# Substitutions in a minibinder against a VapC family toxin

A proline, set beside a glycine in a loop, marked one edge of the binding site on the target, a type II toxin-antitoxin system VapC family toxin from Planctomycetia. Next to it lay a hydrophobic surface formed mostly by helices and bordered by acidic side chains.

Target sequence: MPRNRRFGLDTSVVLRLLTGEPEPQAERAAQFLVEALDSGDWLIVSDLVICEAYFALHTHYEVPKREAIDILAQMLTEGPVQAVDGSPVLNVLKASAKGSQKPGFVDRLIQAQYEALKAETVSFEKASRRLPRTQVL

Starting binder sequence: MEESEEEREERRELLRELAKAAAKIQRKLRKSGRLSAESVFIFFSLLYMAAKNPEAFLFFLSF

Predicted complex (target, then binder):
């Protein structure tokens, strides 16, 4: 009898759960989640998956940027899935939900990841000048 | 508490049906409005209810 398995969800699964489309895949994803919750399993999403989902929500599903940020933050705080341990992504989502979209969520996340490594960020994005420990060329 | 293979299969089938019901509710919410943090919250709340208190979920569906 397996106990506390760990599953990483890729972007396709995340999008089916968030959008409900297409119906057969969304139903299979929902069943997987309910069974995982019942078994006490860990469901994890990487920063890459969060960024891909953000882009897809905004560009393919026409969700405004701030709403896409709120959706992903909701998934990681109240939903059944967790960010990778130690990732800054949830904190960056929450900060981005309240702040300007210049610089945007992904730029903020890039800076946060480099800051965790005690590295300065170098960028061509003029808006990134607002971020700590960031040099704009 | 030990669960028989038949009981595990019955539980799996129940969870499958509850997840299907939750997905149908989400689809109706999406058709009536734009994808939002609120609709995502409702959907995940239904999935939690299905897993943690399936009897309450069944009662909810009767309305």
């Amino acid at each position: 009898m397996p106990r506390n398995r760990r599953f990483g969800l890729d972007t396709s699964v995340v999008l089916r759960l968030l959008t409900g489309e297409p119906e057969p895949q969304a139903e299979r994803a929902a069943q997987f989640l309910v069974e995982a919750l019942d078994s006490g399993d860990w469901l994890i999403v990487s920063d890459l998956v969060i960024c891909e989902a953000y882009f897809a929500l905004h560009t393919h599903y026409e969700v405004p940027k701030r709403e896409a940020i709120d959706i992903l933050a909701q998934m990681l705080t109240e939903g059944p899935v967790q960010a990778v341990d130690g990732s800054p992504v949830l904190n960056v989502l929450k900060a981005s939900a309240k702040g300007s979209q210049k610089p945007g969520f992904v730029d903020r996340l890039i800076q946060a990841q480099y800051e965790a490594l005690k590295a300065e960020t170098v960028s061509f994005e003029k808006a990134s000048r607002r971020l700590p420990r960031t040099q704009v060329l | 508490m030990e669960e028989s293979e038949e009981e595990r299969e019955e539980r799996r089938e129940l969870l499958r049906e509850l997840a299907k019901a939750a997905a149908k509710i989400q689809r109706k919410l999406r058709k009536s409005g734009r994808l939002s943090a609120e609709s995502v919250f409702i959907f995940f709340s239904l999935l939690y209810m299905a897993a943690k208190n399936p009897e309450a979920f069944l009662f909810f569906l009767s309305f």

The 63-residue binder met this surface with its first two helices and the loop between them. Each mutant was made from the parent sequence, meaning the best design up to that point. All structures and changes in binding described here were predicted by computation, and none was measured.

1. The binder substitutions Arg16 to Lys, Ser36 to Thr and Tyr48 to Phe were together expected to enhance affinity. In the first helix, Lys16 lay against the target's Gln31 as arginine had. In the loop, Thr36 rested on the target's Glu67, which serine had only grazed. In the second helix, Phe48 stayed against the target's Leu37, Gly79 and Pro80 but lacked tyrosine's hydrogen bond to the Gly79 backbone, so that bond appeared dispensable. No substitution could be credited alone, and all three entered the parent sequence.

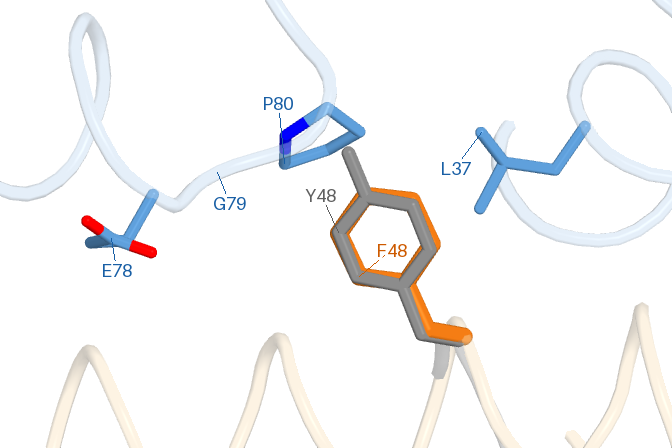
Binder Tyr48 (gray) to Phe (orange), with the target's Leu37, Glu78, Gly79 and Pro80 in blue. The close-ups each come from a single predicted structure, whose polar contacts are dashed; only those that persist from model to model count as bonds in the text.

2. With Ala23 to Val in the first helix, predicted affinity rose. Alanine had touched the target's Glu27, and valine reached Ala26 as well. Nearby, the binder's Lys20 gained contact with Glu27, and its Arg27 formed a hydrogen bond to the target's Gly20 backbone, although its Ala19 left the target's Val34. The small branched side chain probably filled spare room between the helices. Val23 was carried forward.

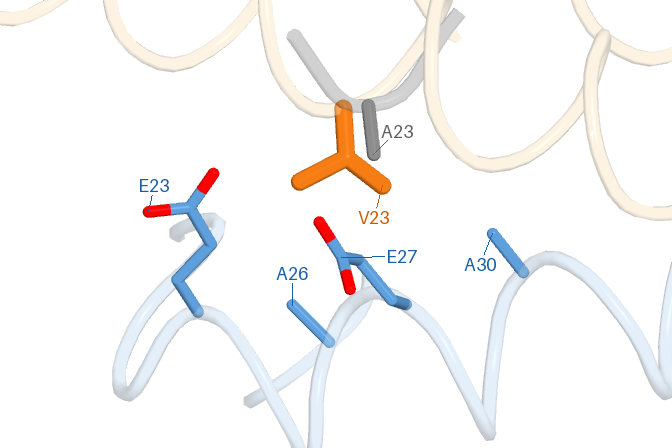
Binder Ala23 to Val, with the target's Glu23, Ala26, Glu27 and Ala30.

3. Combining Arg12 to Tyr, Ala19 to Val and Leu35 to Gln had a strongly negative predicted effect. Tyr12 lost arginine's salt bridge to the target's Glu35, while Val19 kept the target's Ala30 and Gln31 and added Glu27 and Val34. In the loop, Leu35 had nestled among the target's Leu18, Val63 and Ile71, whereas polar glutamine lay against Glu67 instead. Losing that hydrophobic cluster, losing the charge pair or crowding at position 19 could each have contributed. The mutant was discarded.

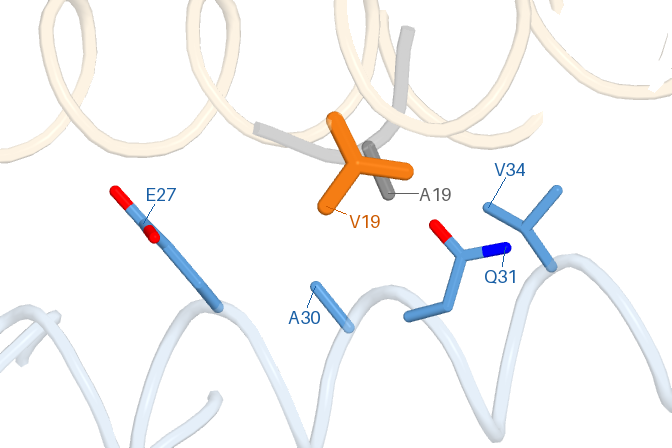
Binder Ala19 to Val, with the target's Glu27, Ala30, Gln31 and Val34.

4. When Val23 to Leu was paired with Gln26 to Leu in the first helix, predicted affinity fell. Leu23 touched the target's Ala26 and Glu27, as valine had. Gln26 had formed hydrogen bonds to the backbone of the target's Leu17 and Leu18, but leucine has no side-chain amide and only brushed that stretch. This mutant could not separate the added bulk from the lost bonds, and the parent sequence stood.

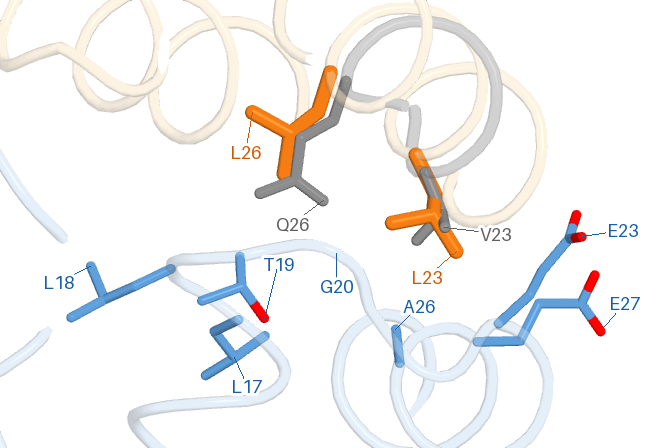
Binder Val23 to Leu and Gln26 to Leu, with the target's Leu17 through Gly20, Glu23, Ala26 and Glu27.

5. Arg34 to Ala, Phe44 to Glu and Lys52 to Met left predicted affinity about the same. Ala34 gave up a salt bridge to the target's Glu67, and Met52 a hydrogen bond to its Leu37 backbone. In the second helix, Glu44 kept the target's Gly79 and Pro80 but exchanged the ring's contacts with Leu17, Leu18, Leu33 and Met75 for a hydrogen bond to Gln74. The contacts did not explain why such losses were tolerated. None of the substitutions was kept.

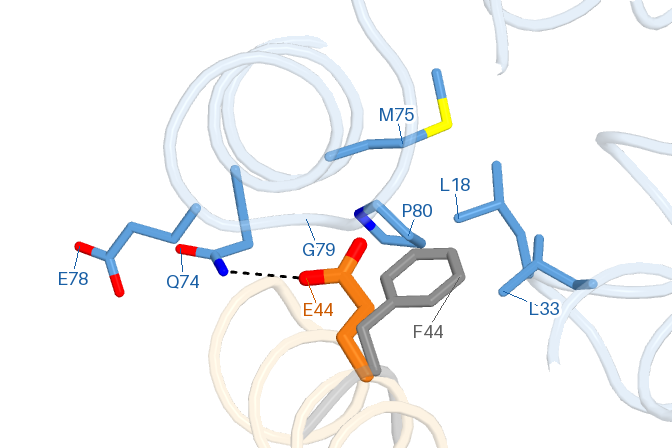
Binder Phe44 to Glu, with target residues including Leu18, Leu33, Gln74, Met75 and Pro80.

6. For the binder's Leu18 to Gly and Arg34 to Gly, the predicted effect was positive. Position 18, in the first helix, had no lasting target contact before or after, and Gly34 lost the loop's salt bridge to the target's Glu67. Around the target's Val34, the binder's Ala19 and Ala51 made contact in place of Leu15 and Ala50, and Leu15 now met the target's Glu35. Glycine permits unusual backbone angles and may have let the helices settle differently, though the contacts offered no direct explanation. Both substitutions joined the parent sequence.

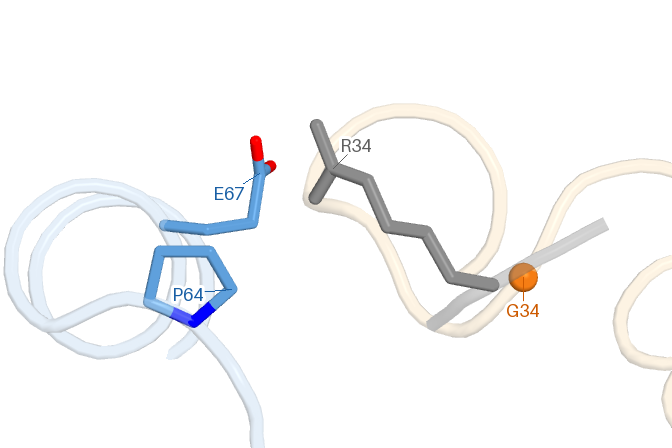
Binder Arg34 to Gly, with the target's Pro64 and Glu67.

7. Phe41 to Lys and Ala50 to Ile, both in the second helix, were expected to make little difference to affinity. Phe41 had rested against the target's Gln74 and Glu78, and lysine kept the former while forming a salt bridge with the latter. Ile50 made fuller contact than alanine with the target's Val34, which regained the binder's Leu15 but lost its Ala19 and Ala51. These exchanges may have balanced out, and neither substitution was retained.

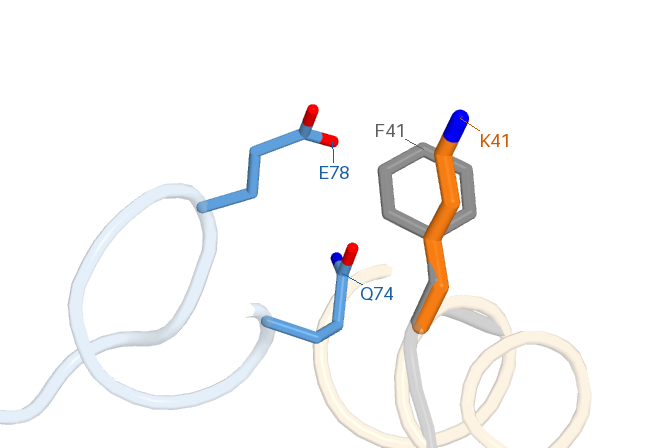
Binder Phe41 to Lys, with the target's Gln74 and Glu78.

8. The mutant carrying Leu15 to Met, Gln26 to Leu and Phe41 to Lys roughly matched the parent sequence in predicted affinity. In the first helix, Met15 kept the target's Asp38 and touched Val34 instead of Glu35. Leu26 lost the hydrogen bonds to the target backbone, and Lys41 met the target's Gln74 without bridging to Glu78. The mutant was set aside.

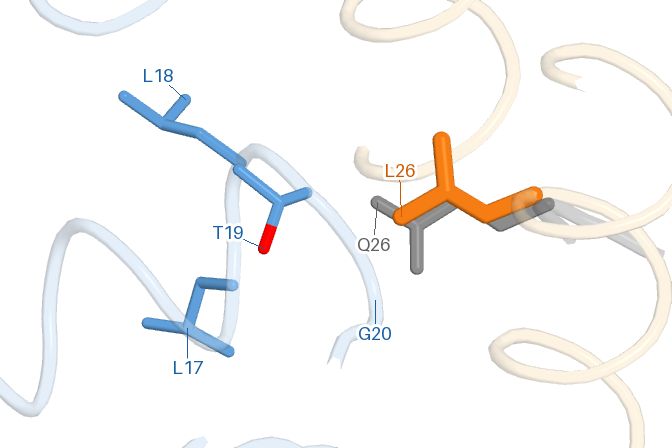
Binder Gln26 to Leu, with the target's Leu17, Leu18, Thr19 and Gly20.

9. Made alone, Gln26 to Leu had an essentially neutral predicted effect. The hydrogen bonds to the target's Leu17 and Leu18 again gave way to glancing contact. A polar group must shed water to form such bonds, which may explain their small net worth. In hindsight, Leu23 was the likelier cause of the predicted loss in mutant 4, although the parent sequence had since changed. Gln26 stayed.

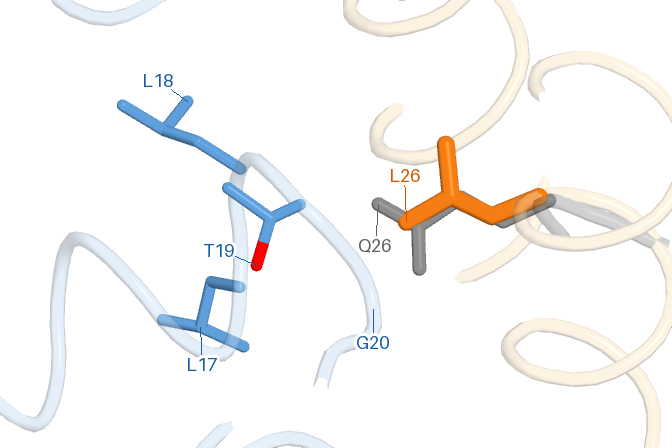
Binder Gln26 to Leu, beside the target's Leu17 through Gly20.

10. After Leu47 to Met in the second helix, predicted affinity held steady. Methionine preserved leucine's contacts with the target's Leu33 and Val34 and extended to Ala30, while the binder's Ala19 lost the target's Gln31 and its Ala51 lost Val34. Leucine apparently covered this hydrophobic patch well enough, and it remained.

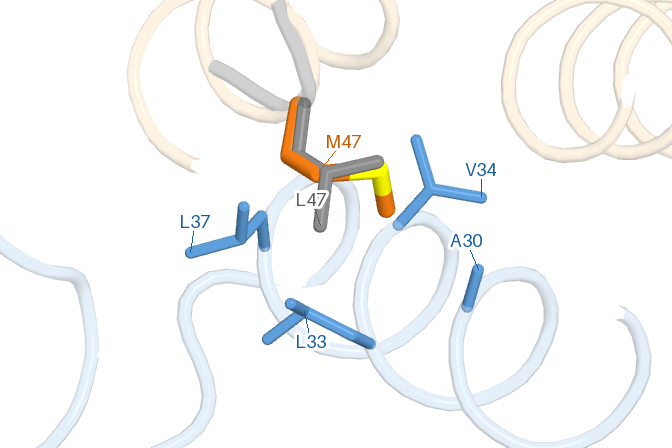
Binder Leu47 to Met, with the target's Ala30, Leu33, Val34 and Leu37.

11. Arg12 to Lys, Gln26 to Leu and Phe41 to Lys produced no clear change in predicted affinity. The shorter Lys12 scarcely reached the target's Glu35, with which arginine had formed a salt bridge. Leu26 lost its hydrogen bonds, and Lys41 retained only the target's Gln74. Tolerance of the broken bridge suggested that its loss alone did not account for mutant 3. Nothing was carried forward.

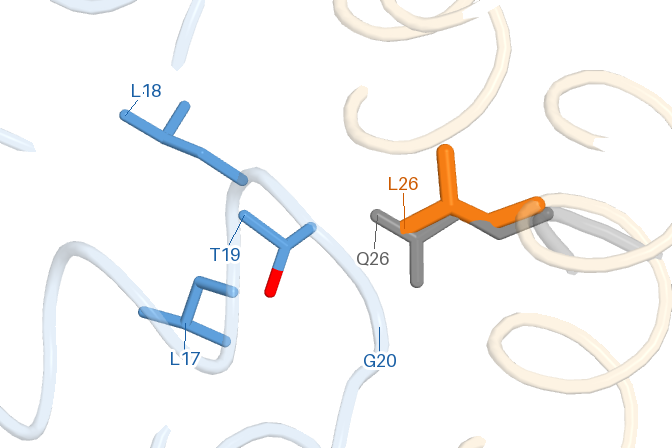
Binder Gln26 to Leu, shown with target residues Leu17 through Gly20.

12. With Phe41 to Lys and Leu47 to Ile, affinity was expected to stay much as it was. Ile47 added the target's Ala30 to Leu33 and Val34, as methionine had, while Lys41 kept the target's Gln74 but not Glu78. Position 47 seemed to accept hydrophobic side chains of different shapes. The parent sequence was retained.

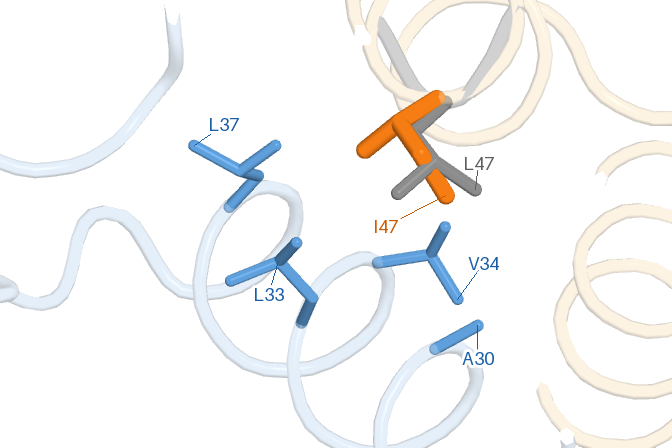
Binder Leu47 to Ile, with the target's Ala30, Leu33, Val34 and Leu37.

13. The predicted effect of Gln26 to Leu with Asn53 to Asp was negligible. Leu26 only skimmed the target backbone where glutamine had bonded. Position 53, in the loop after the second helix, made no stable target contact in either form, so its new charge probably mattered little. Neither substitution was adopted.

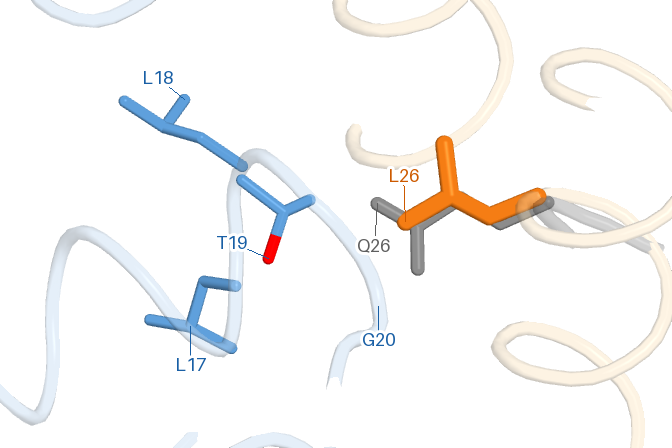
Binder Gln26 to Leu, near the target's Leu17, Leu18, Thr19 and Gly20.

14. Glu9 to Lys together with Phe41 to Lys hardly moved predicted affinity. A positive charge might seem to suit this acidic site, but position 9 in the first helix had no regular target partner with either charge. Lys41 again kept only the target's Gln74, and the binder's Phe44 lost the target's Leu17, as in the earlier Lys41 mutants. The parent sequence stood.

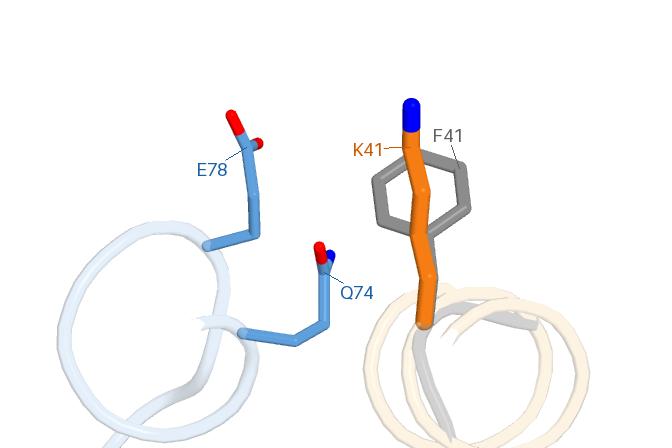
Binder Phe41 to Lys, beside the target's Gln74 and Glu78.

15. For Gln26 to Leu, Leu47 to Ile and Phe60 to Leu, predicted affinity stayed about level. Leu26 gave up the hydrogen bonds to the target backbone, and Ile47 again extended to the target's Ala30. Position 60, in the third helix, did not consistently touch the target as either residue. The mutant was not kept.

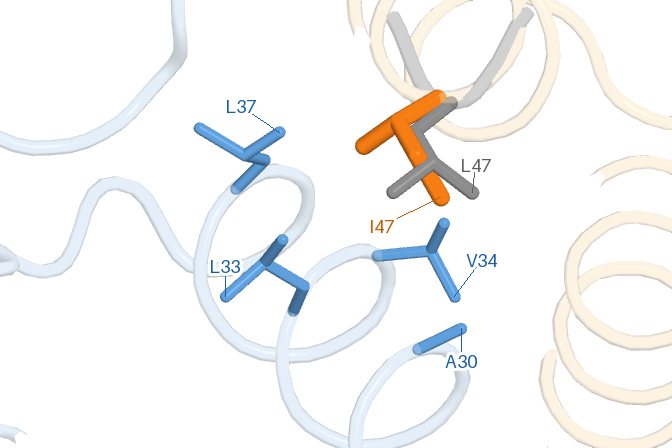
Binder Leu47 to Ile, near target residues Ala30, Leu33, Val34 and Leu37.

16. Gln26 to Leu and Leu46 to Met were expected neither to enhance nor to reduce affinity appreciably. Leu26 once more traded hydrogen bonds for faint contact with the target's Leu17 through Gly20. Although position 46 belonged to the second helix, neither side chain there engaged the target steadily. The parent sequence was unchanged.

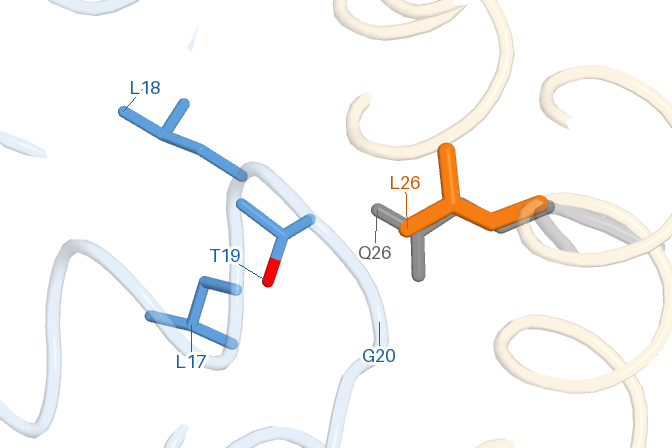
Binder Gln26 to Leu, alongside the target's Leu17 through Gly20.

The best design overall was mutant 6, which carried Arg16 to Lys, Leu18 to Gly, Ala23 to Val, Arg34 to Gly, Ser36 to Thr and Tyr48 to Phe. Its predicted binding was far better than that of the starting design, and its interface was modelled with confidence.

Final binder sequence: MEESEEEREERRELLKEGAKAAVKIQRKLRKSGGLTAESVFIFFSLLFMAAKNPEAFLFFLSF

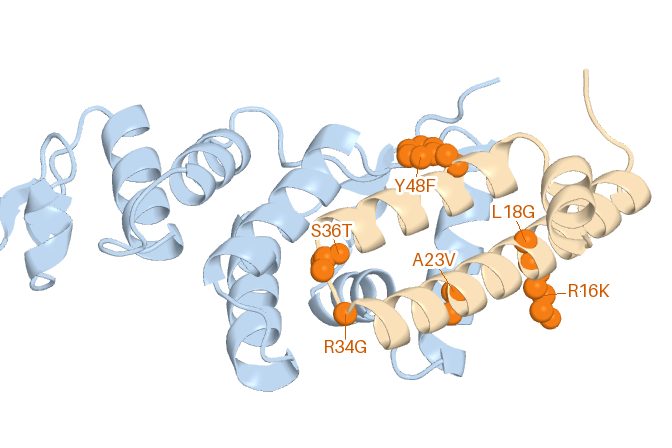
The final complex, with the target pale blue, the binder pale orange and the side chains that differ from the start as orange spheres.

Against this target, the predictions favored a hydrophobic face with a basic rim. The binder's Leu35, Ala37 and Val40 gathered around the target's Ile71, its Phe43 and Phe44 covered Leu17, and its Leu47 and Ala51 covered Val34. Its Phe44 and Phe48 lay against the target's Gly79 and Pro80. At the rim, the binder's Arg11, Arg12, Arg27 and Arg30 paired with the target's Asp38, Glu35, Glu23 and Glu21, respectively. Many of these positions were never varied, so their roles rested on modelled contacts alone.

The clearest predicted preference was for valine at binder position 23, over alanine and probably over leucine. Glycines at 18 and 34 were favored as a pair, and Lys16, Thr36 and Phe48 as a group. Position 26 accepted glutamine or leucine, 41 phenylalanine or lysine, and 47 leucine, isoleucine or methionine, while even glutamate at 44 was tolerated in one combination. The predictions argued most strongly against combining tyrosine at 12, valine at 19 and glutamine at 35, and favored keeping a basic side chain at 12, a small one at 19 and a hydrophobic one at 35.